# Binder mutations against immunity protein 70 from Aureimonas

The site posed a problem of mixed chemistry. Its loops set aromatic and aliphatic side chains beside a run of acidic residues, with arginines close by on a helix. A binder had to cover the oily surface and pair with charges of both signs, without leaving its own charges buried or crowded against their like.

The target was immunity protein 70 of a polymorphic toxin system from Aureimonas, possibly a single domain of it: MIDGRMSLDGTSVEDRIEGSVYRARDEFETLDAIVTNGIRSWQFQGDDLIEFVRRCIYAMVDAGAKPFDGDIGGVAPNFYPTDRWGTTREDIADSLIAEWQRQGGGELPFWSYAFAFVEDYYPDGWPEPRR

The starting design was a helical minibinder of 75 residues: MDKKEKKKEAYFTARLYTKKKGISDDEYDEVKKLAKKVVNGEISPEEAEKIMKGFSPELRKLFFLMVELYRELEK

Computed backbone of the complex, before any changes:
Amino acid sequence: MIDGRMSLDGTSVEDRIEGSVYRARDEFETLDAIVTNGIRSWQFQGDDLIEFVRRCIYAMVDAGAKPFDGDIGGVAPNFYPTDRWGTTREDIADSLIAEWQRQGGGELPFWSYAFAFVEDYYPDGWPEPRR
Amino acid sequence: MDKKEKKKEAYFTARLYTKKKGISDDEYDEVKKLAKKVVNGEISPEEAEKIMKGFSPELRKLFFLMVELYRELEK
Repeated sequence: MIDGRMSLDGTSVEDRIEGSVYRARDEFETLDAIVTNGIRSWQFQGDDLIEFVRRCIYAMVDAGAKPFDGDIGGVAPNFYPTDRWGTTREDIADSLIAEWQRQGGGELPFWSYAFAFVEDYYPDGWPEPRR
Repeated sequence: MDKKEKKKEAYFTARLYTKKKGISDDEYDEVKKLAKKVVNGEISPEEAEKIMKGFSPELRKLFFLMVELYRELEK
């Protein structure tokens, strides 16, 4: 249970979870940033770290964000929403957490598993009409 | 020149710089907030300079990058 936990610099875990939604809307959020932040600022490990990551994913999906995929260096579209990990917060979180745990459950490589709002990048919808 | 491409590329560049220089997510978020306040006129450049005196050289460079980013996004 992580409720009420304070970071080393005095930020509540609840504020950081809401911060994931803000970053997803303002720019994009990544699982690598969430995991690193949980480890380094709250010193979460084990089940507490998993709970923190899950709650960030839930908050973002509940707010309307989706996982995004793409190869930043590739040909457009190279940053787009995907249903690859499911469509419900539970399926997305379970799938991503399982992949993360298979990689060791520690810090992730840069640019691992992005989240953003579809309308911020594709105001006319995805896939884009009339290609 | 697409707006979504410019936004994605600019934030990607800032985040990659942050990772390469060992800047924490908390430090990144603080610099981002400061840059937004300067661009929005909520604080003066002189006030920002006082705050930046406590920053490492890497954080000051990130601040400049983020100010340029937000000014471009306002266009």

The structures and binding effects described here may be plausible, but all were computed and none was measured. Each design was made from the running best and compared with it. Mutations always refer to the binder.

## p.Glu5Pro, p.Lys19Arg and p.Asp26Thr

Computed binding went down with these three mutations, and the model could not place the binder reliably. In the starting design, binder Glu5 had grazed target Asn78, Lys19 had rested against target Phe110, and binder Asp26 had sat near the like charge of target Asp9. Proline lacks a backbone amide hydrogen and may have disturbed helix 1, but the three effects could not be separated.

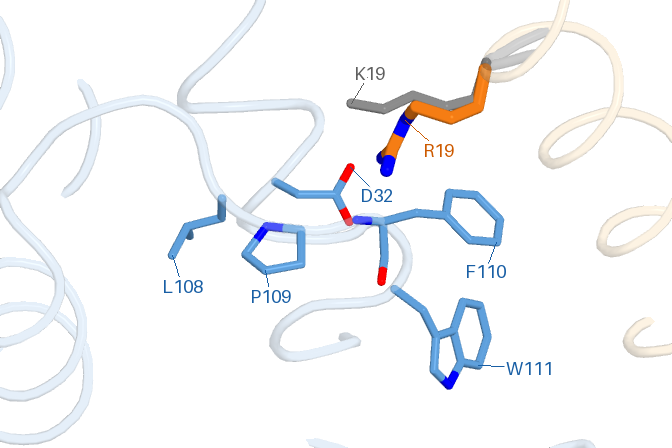
The p.Lys19Arg mutation is overlaid on the earlier pose near target Asp32, Phe110 and Trp111, with the old side chain gray, the new one orange and target residues blue. Only one of the repeated predictions is pictured each time, with dashes for its possible hydrogen bonds; the text follows the consensus of the predictions, so the two can differ.

## p.Lys4Arg

This mutation left computed binding about level and was not kept. Near the start of helix 1, binder Lys4 had lain against target Tyr121 and Tyr122 and formed a salt bridge with Glu128. Arginine did the same and added a hydrogen bond to the backbone of Tyr121. Either long, positive side chain seemed adequate here.

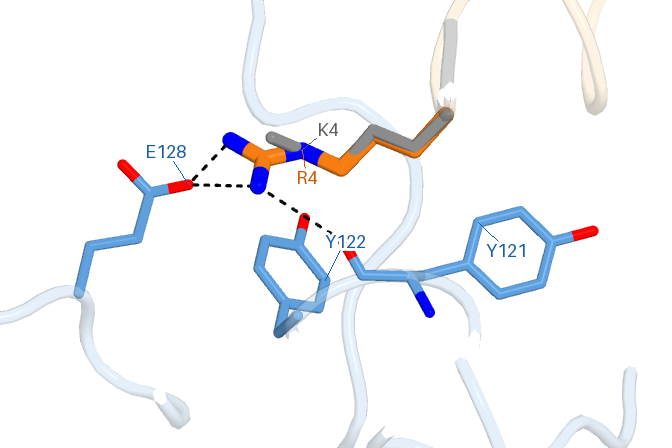
The p.Lys4Arg mutation is shown with target Tyr121, Tyr122 and Glu128.

## p.Glu9Asp, p.Phe12Lys and p.Lys36Met

Together these sent computed binding sharply down, with no dependable binding position. Binder Glu9 had made no lasting contact, but Phe12 had nestled against target Ile72, Phe110 and Trp111. On helix 2, binder Lys36 had bonded to target Tyr22 and Asp26. Putting a charge into the hydrophobic patch was a likely cost, as was removing the partner of a target carboxylate.

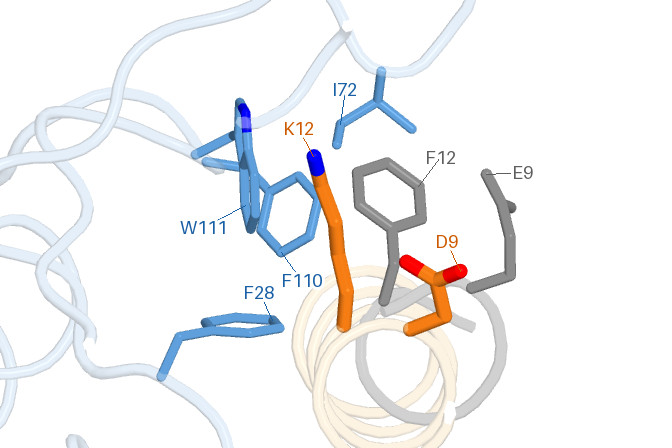
The p.Phe12Lys and p.Glu9Asp mutations are overlaid on the earlier pose beside target Phe28, Ile72, Phe110 and Trp111.

## p.Lys7Trp, p.Tyr11Arg and p.Tyr28Ile

Computed binding fell a long way, and the arrangement of the complex became uncertain. Binder Lys7 had leaned on target Tyr121, and Tyr11 had covered target Glu27 and Phe28. Binder Tyr28 had both touched and hydrogen-bonded to Glu27, a bond that an isoleucine side chain cannot make. Losing both rings around Glu27 may have mattered, though the bulky tryptophan could also have contributed.

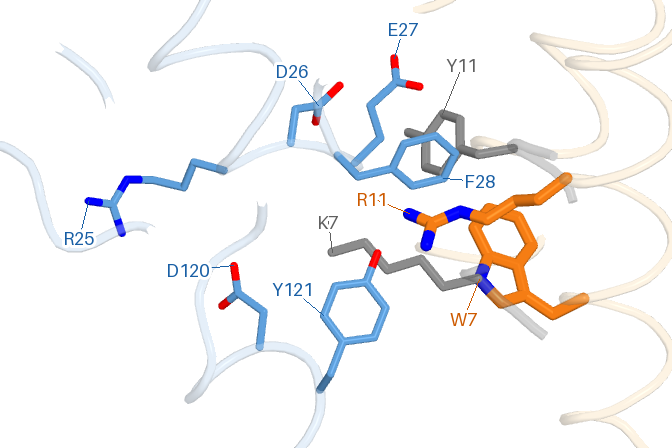
The p.Tyr11Arg and p.Lys7Trp mutations are overlaid on the earlier pose near target Glu27, Phe28 and Tyr121.

## p.Phe12Val, p.Arg15Leu and p.Asp26His

This design took computed binding far down and gave no trustworthy complex. Binder Arg15 had been central to helix 1, forming salt bridges with target Glu27 and Glu29, hydrogen-bonding to Thr30 and the Phe28 backbone, and lying against Phe28 and Phe110. Leucine could offer only nonpolar contact, and valine was much smaller than binder Phe12. These losses probably outweighed any relief from removing the binder's acid near target Asp9.

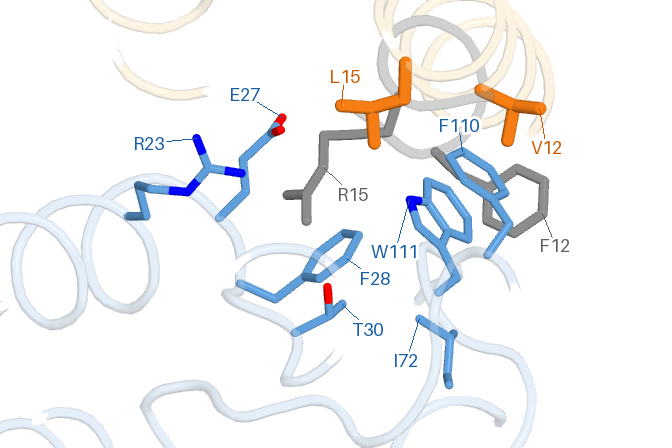
The p.Arg15Leu and p.Phe12Val mutations are shown with target Glu27, Phe28, Thr30, Ile72, Phe110 and Trp111.

## p.Asp29Glu

Computed binding went up, and this design became the running best. Binder Asp29, on helix 2, had formed a salt bridge with target Arg23. Glutamate kept the bridge and also lay against the arginine. The extra methylene probably allowed a better fit, enough to offset a closer approach to the negative charge of target Glu27.

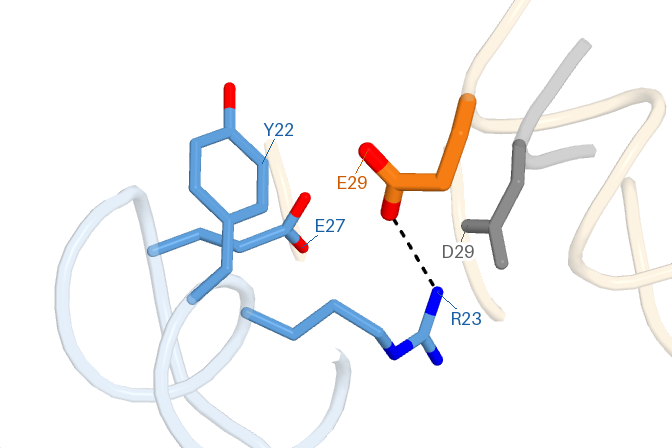
The p.Asp29Glu mutation is shown with target Tyr22, Arg23 and Glu27.

## p.Tyr11Phe and p.Ser24Asn

The pair raised computed binding, and both mutations were carried forward. Binder Phe11 covered target Glu27 and Phe28 as tyrosine had, suggesting that the hydroxyl was dispensable. In the binder's loop, Asn24 only brushed target Asp9, like the serine before it.

Elsewhere, binder Arg15 picked up its hydrogen bond to target Thr30 again, and Tyr28 settled against target Arg23. However, binder Lys32 drew near that arginine's like charge, and Lys19 lost a salt bridge with target Asp32. These mixed shifts did not clearly explain the gain.

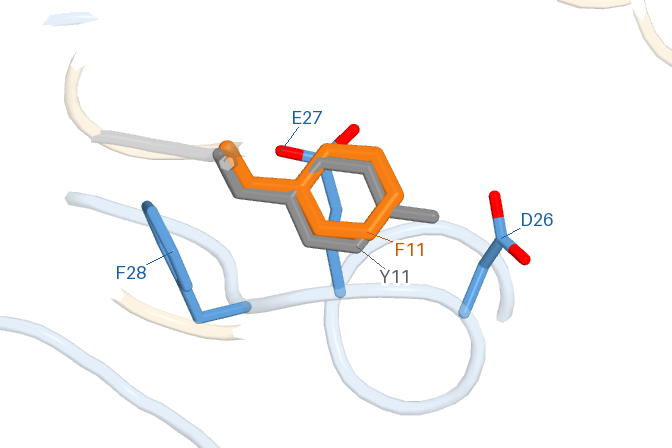
The p.Tyr11Phe mutation is shown with target Asp26, Glu27 and Phe28.

## p.Lys4Arg and p.Arg15Gln

With these two mutations, computed binding went down. Binder Arg4 again added a hydrogen bond to the backbone of target Tyr121. Gln15 stayed against target Phe28 and Phe110 and hydrogen-bonded to Glu27 and the Phe28 backbone, but the salt bridges and the Thr30 bond were gone. New contacts from binder Glu5, Lys8 and Lys19 did not compensate. Since p.Lys4Arg had been neutral earlier, the glutamine was the likelier cause.

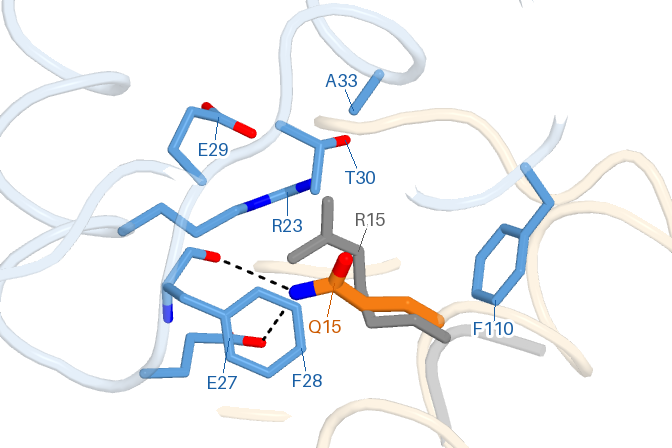
The p.Arg15Gln mutation is shown with target Glu27, Phe28, Glu29, Thr30 and Phe110.

## p.Lys8Glu, p.Asp26Ser and p.Glu29Gln

Computed binding dropped steeply, and no convincing docked structure emerged. Binder Lys8 had stretched along target Ile72 and Phe79 and hydrogen-bonded to Asn78. Glutamate would bring a shorter, negative side chain to that largely oily surface. Serine removed the binder's acid beside target Asp9, while glutamine gave up the charge that paired with target Arg23. The design did not reveal each mutation's share.

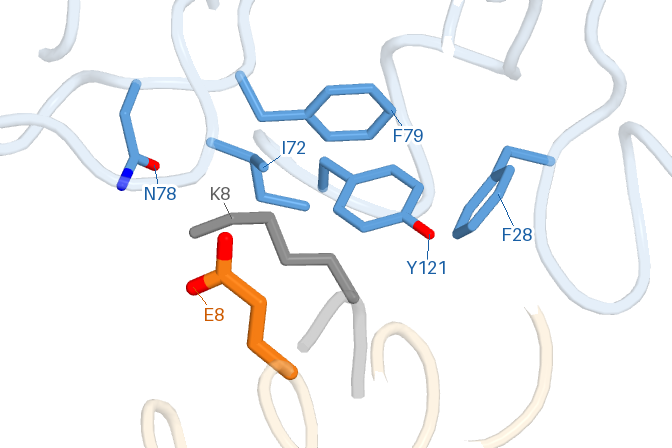
The p.Lys8Glu mutation is overlaid on the earlier pose near target Ile72, Asn78, Phe79 and Tyr121.

## p.Arg15Gln

On its own, this mutation lowered computed binding. Binder Gln15 touched target Arg23, Phe28 and Phe110 and hydrogen-bonded to Glu27 and the Phe28 backbone. The salt bridges to target Glu27 and Glu29 and the bond to Thr30 disappeared, as did the bridge from binder Glu29 to target Arg23. Binder Lys19 gained bonds to target Asp32 and the Leu108 backbone without making up the loss. Arginine's charge and reach therefore appeared to be worth its closeness to target Arg23.

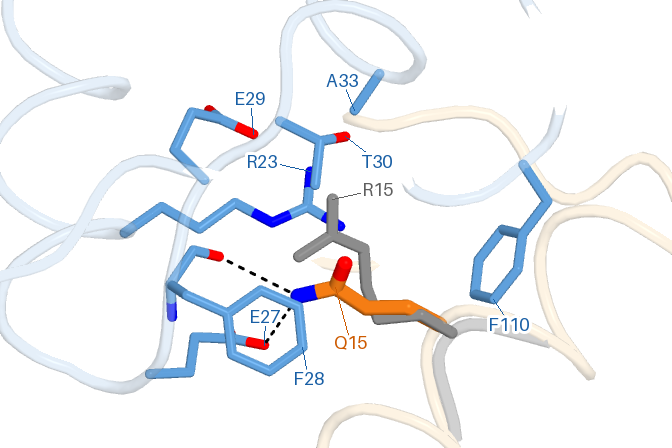
The p.Arg15Gln mutation is shown among target Arg23, Glu27, Phe28, Glu29, Thr30 and Phe110.

## p.Glu9Arg, p.Phe11His and p.Tyr70Phe

A large fall in computed binding followed these mutations. Binder position 9 stayed marginal, skimming target Asn78 in place of Ile72. His11 still met target Glu27 and Phe28, but with a smaller, more polar ring. On helix 4, binder Tyr70 had hydrogen-bonded to target Asp26, and phenylalanine made no lasting contact.

Binder Arg15 also lost its bond to target Thr30, and Tyr28 left target Arg23, although Lys19 regained target Asp32. The missing hydroxyl and the more polar ring were both plausible causes.

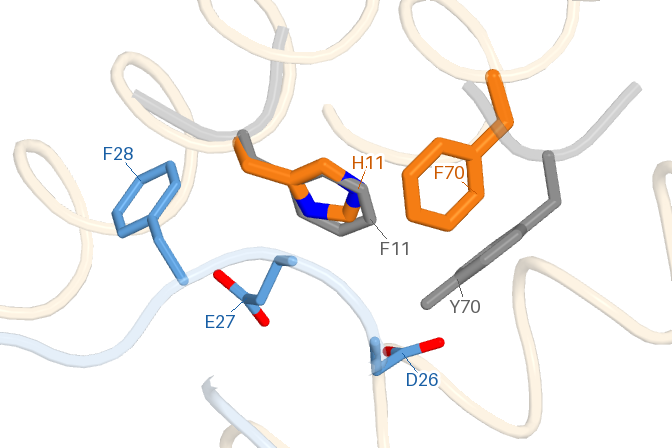
The p.Phe11His and p.Tyr70Phe mutations are shown with target Asp26, Glu27 and Phe28.

## p.Lys4Arg and p.Leu16Ala

Computed binding went far down, leaving the binder's placement in doubt. Binder Leu16 had sat against target Phe110, and alanine would leave much of that space empty. Because p.Lys4Arg had been tolerated alone, though in an earlier sequence, the shortened leucine was the stronger suspect.

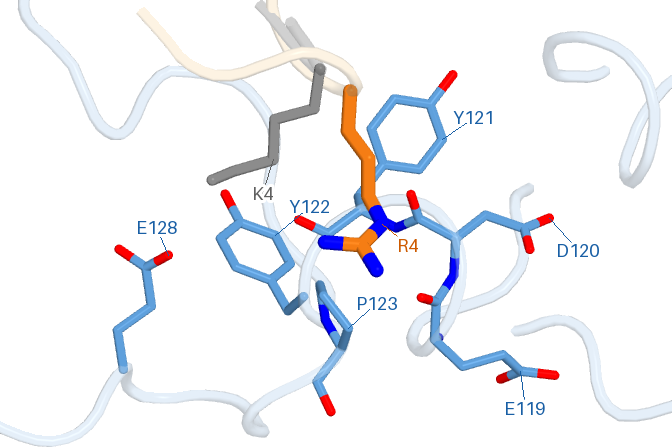
The p.Lys4Arg mutation is overlaid on the earlier pose near target Tyr121, Tyr122 and Glu128.

## p.Phe11Gly, p.Asp25Pro and p.Glu29Leu

These mutations drove computed binding well below the running best, and the model found no secure fit. Glycine removed the ring covering target Glu27 and Phe28. Binder Asp25 had formed salt bridges with target Arg16 and Arg23 and touched Asn37, while binder Glu29 had also paired with Arg23. Stripping both acids from helix 2 probably left those arginines poorly matched, and glycine may have loosened helix 1.

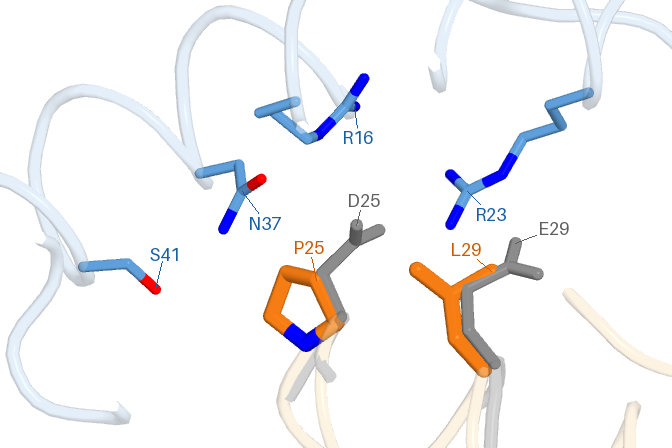
The p.Asp25Pro and p.Glu29Leu mutations are overlaid on the earlier pose near target Arg16, Arg23 and Asn37.

## p.Lys4Arg and p.Lys7Arg

Computed binding plunged with this pair, and the predicted complex was unreliable. Both binder lysines had lain against target Tyr121, and both replacements preserved the charge. The earlier tolerance of p.Lys4Arg pointed toward position 7 or the combination. Broad guanidinium groups may have crowded the tyrosine, but the known contacts did not account for so large a fall.

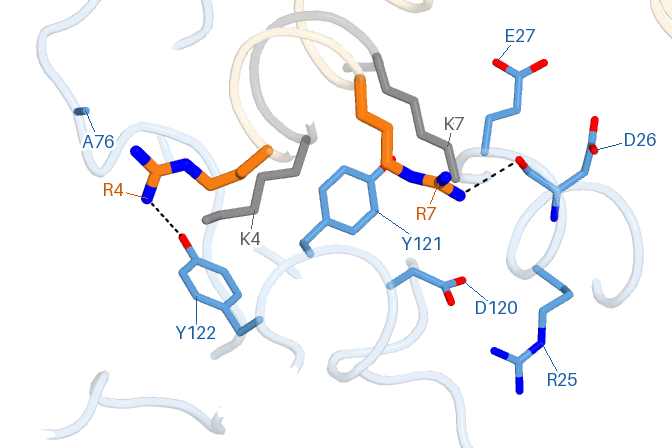
The p.Lys7Arg and p.Lys4Arg mutations are shown with target Asp120, Tyr121 and Tyr122.

## p.Met66Phe

Computed binding hardly moved, so the running best stood. Neither methionine nor phenylalanine at this position on binder helix 4 held a contact with the target. The added ring apparently had no target surface to cover.

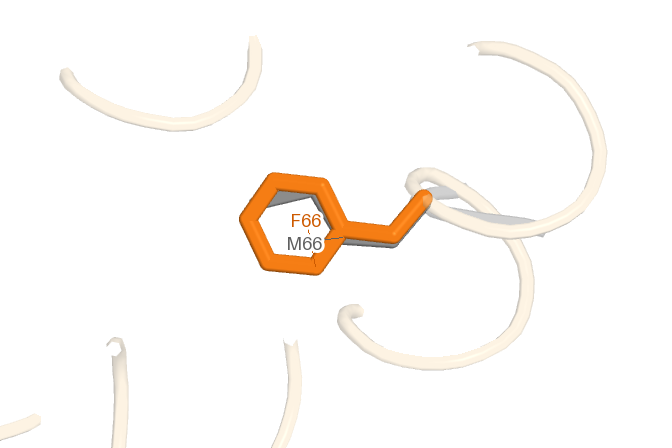
The p.Met66Phe mutation is shown with no target residue close enough to be drawn.

## p.Lys8Ile, p.Phe12Tyr and p.Asp26Ser

Computed binding went up, and all three mutations were kept. Binder Ile8 gave up lysine's hydrogen bond to target Asn78, but retained Ile72 and Phe79 and reached Phe28 and Tyr121. A branched hydrocarbon plausibly suited this ring-lined surface better. Tyr12 preserved the contacts with target Ile72, Phe110 and Trp111.

Binder Ser26 replaced a like-charge encounter with a hydrogen bond to target Asp9, and Lys19 gained bonds to target Asp32 and the Leu108 backbone. No mutation could take sole credit, and p.Asp26Ser had also appeared in a design whose computed binding fell steeply.

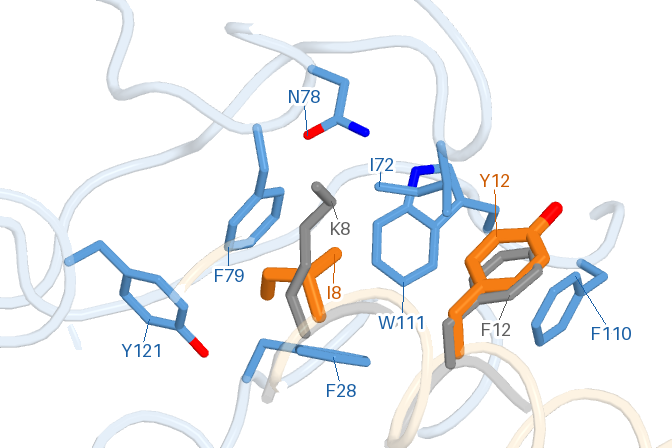
The p.Lys8Ile and p.Phe12Tyr mutations are shown with target Phe28, Ile72, Phe79, Phe110, Trp111 and Tyr121.

## What the predictions favored

The overall best design carried p.Lys8Ile, p.Tyr11Phe, p.Phe12Tyr, p.Ser24Asn, p.Asp26Ser and p.Asp29Glu. Its computed binding was far above that of the start, and its interface was modelled with confidence.

Its sequence was: MDKKEKKIEAFYTARLYTKKKGINDSEYEEVKKLAKKVVNGEISPEEAEKIMKGFSPELRKLFFLMVELYRELEK

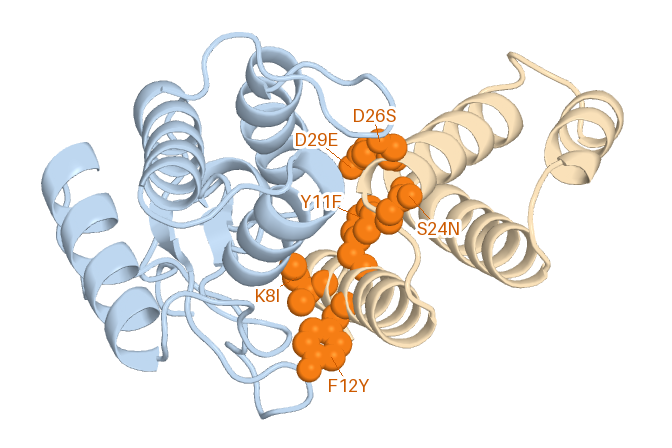
The whole final complex is shown with the target pale blue, the binder pale orange and the side chains that differ from the start as orange spheres.

On binder helix 1, the predictions favored a hydrophobic face against the target's loops: isoleucine at 8, aromatic rings at 11 and 12, and leucine at 16. Arg15 joined that face to target Glu27 and Glu29. Lysines at binder positions 4, 7 and 19 flanked it, lying along target aromatic rings.

On helix 2, the favored pattern matched the target's charges. Binder Asp25 and Glu29 met the target's arginines, and neutral Ser26 faced target Asp9. Binder Tyr28, Lys32 and Lys36, with Tyr70 from helix 4, supplied partners for target Asp26 and Glu27.

The firmest evidence, from single mutations, favored arginine over glutamine at binder position 15 and glutamate over aspartate at 29. Combined mutations argued more tentatively against shrinking the hydrophobic side chains, placing an acid at 8 or a charge at 12, enlarging Lys7, removing the Tyr70 hydroxyl, or neutralizing the acids that faced target Arg16 and Arg23.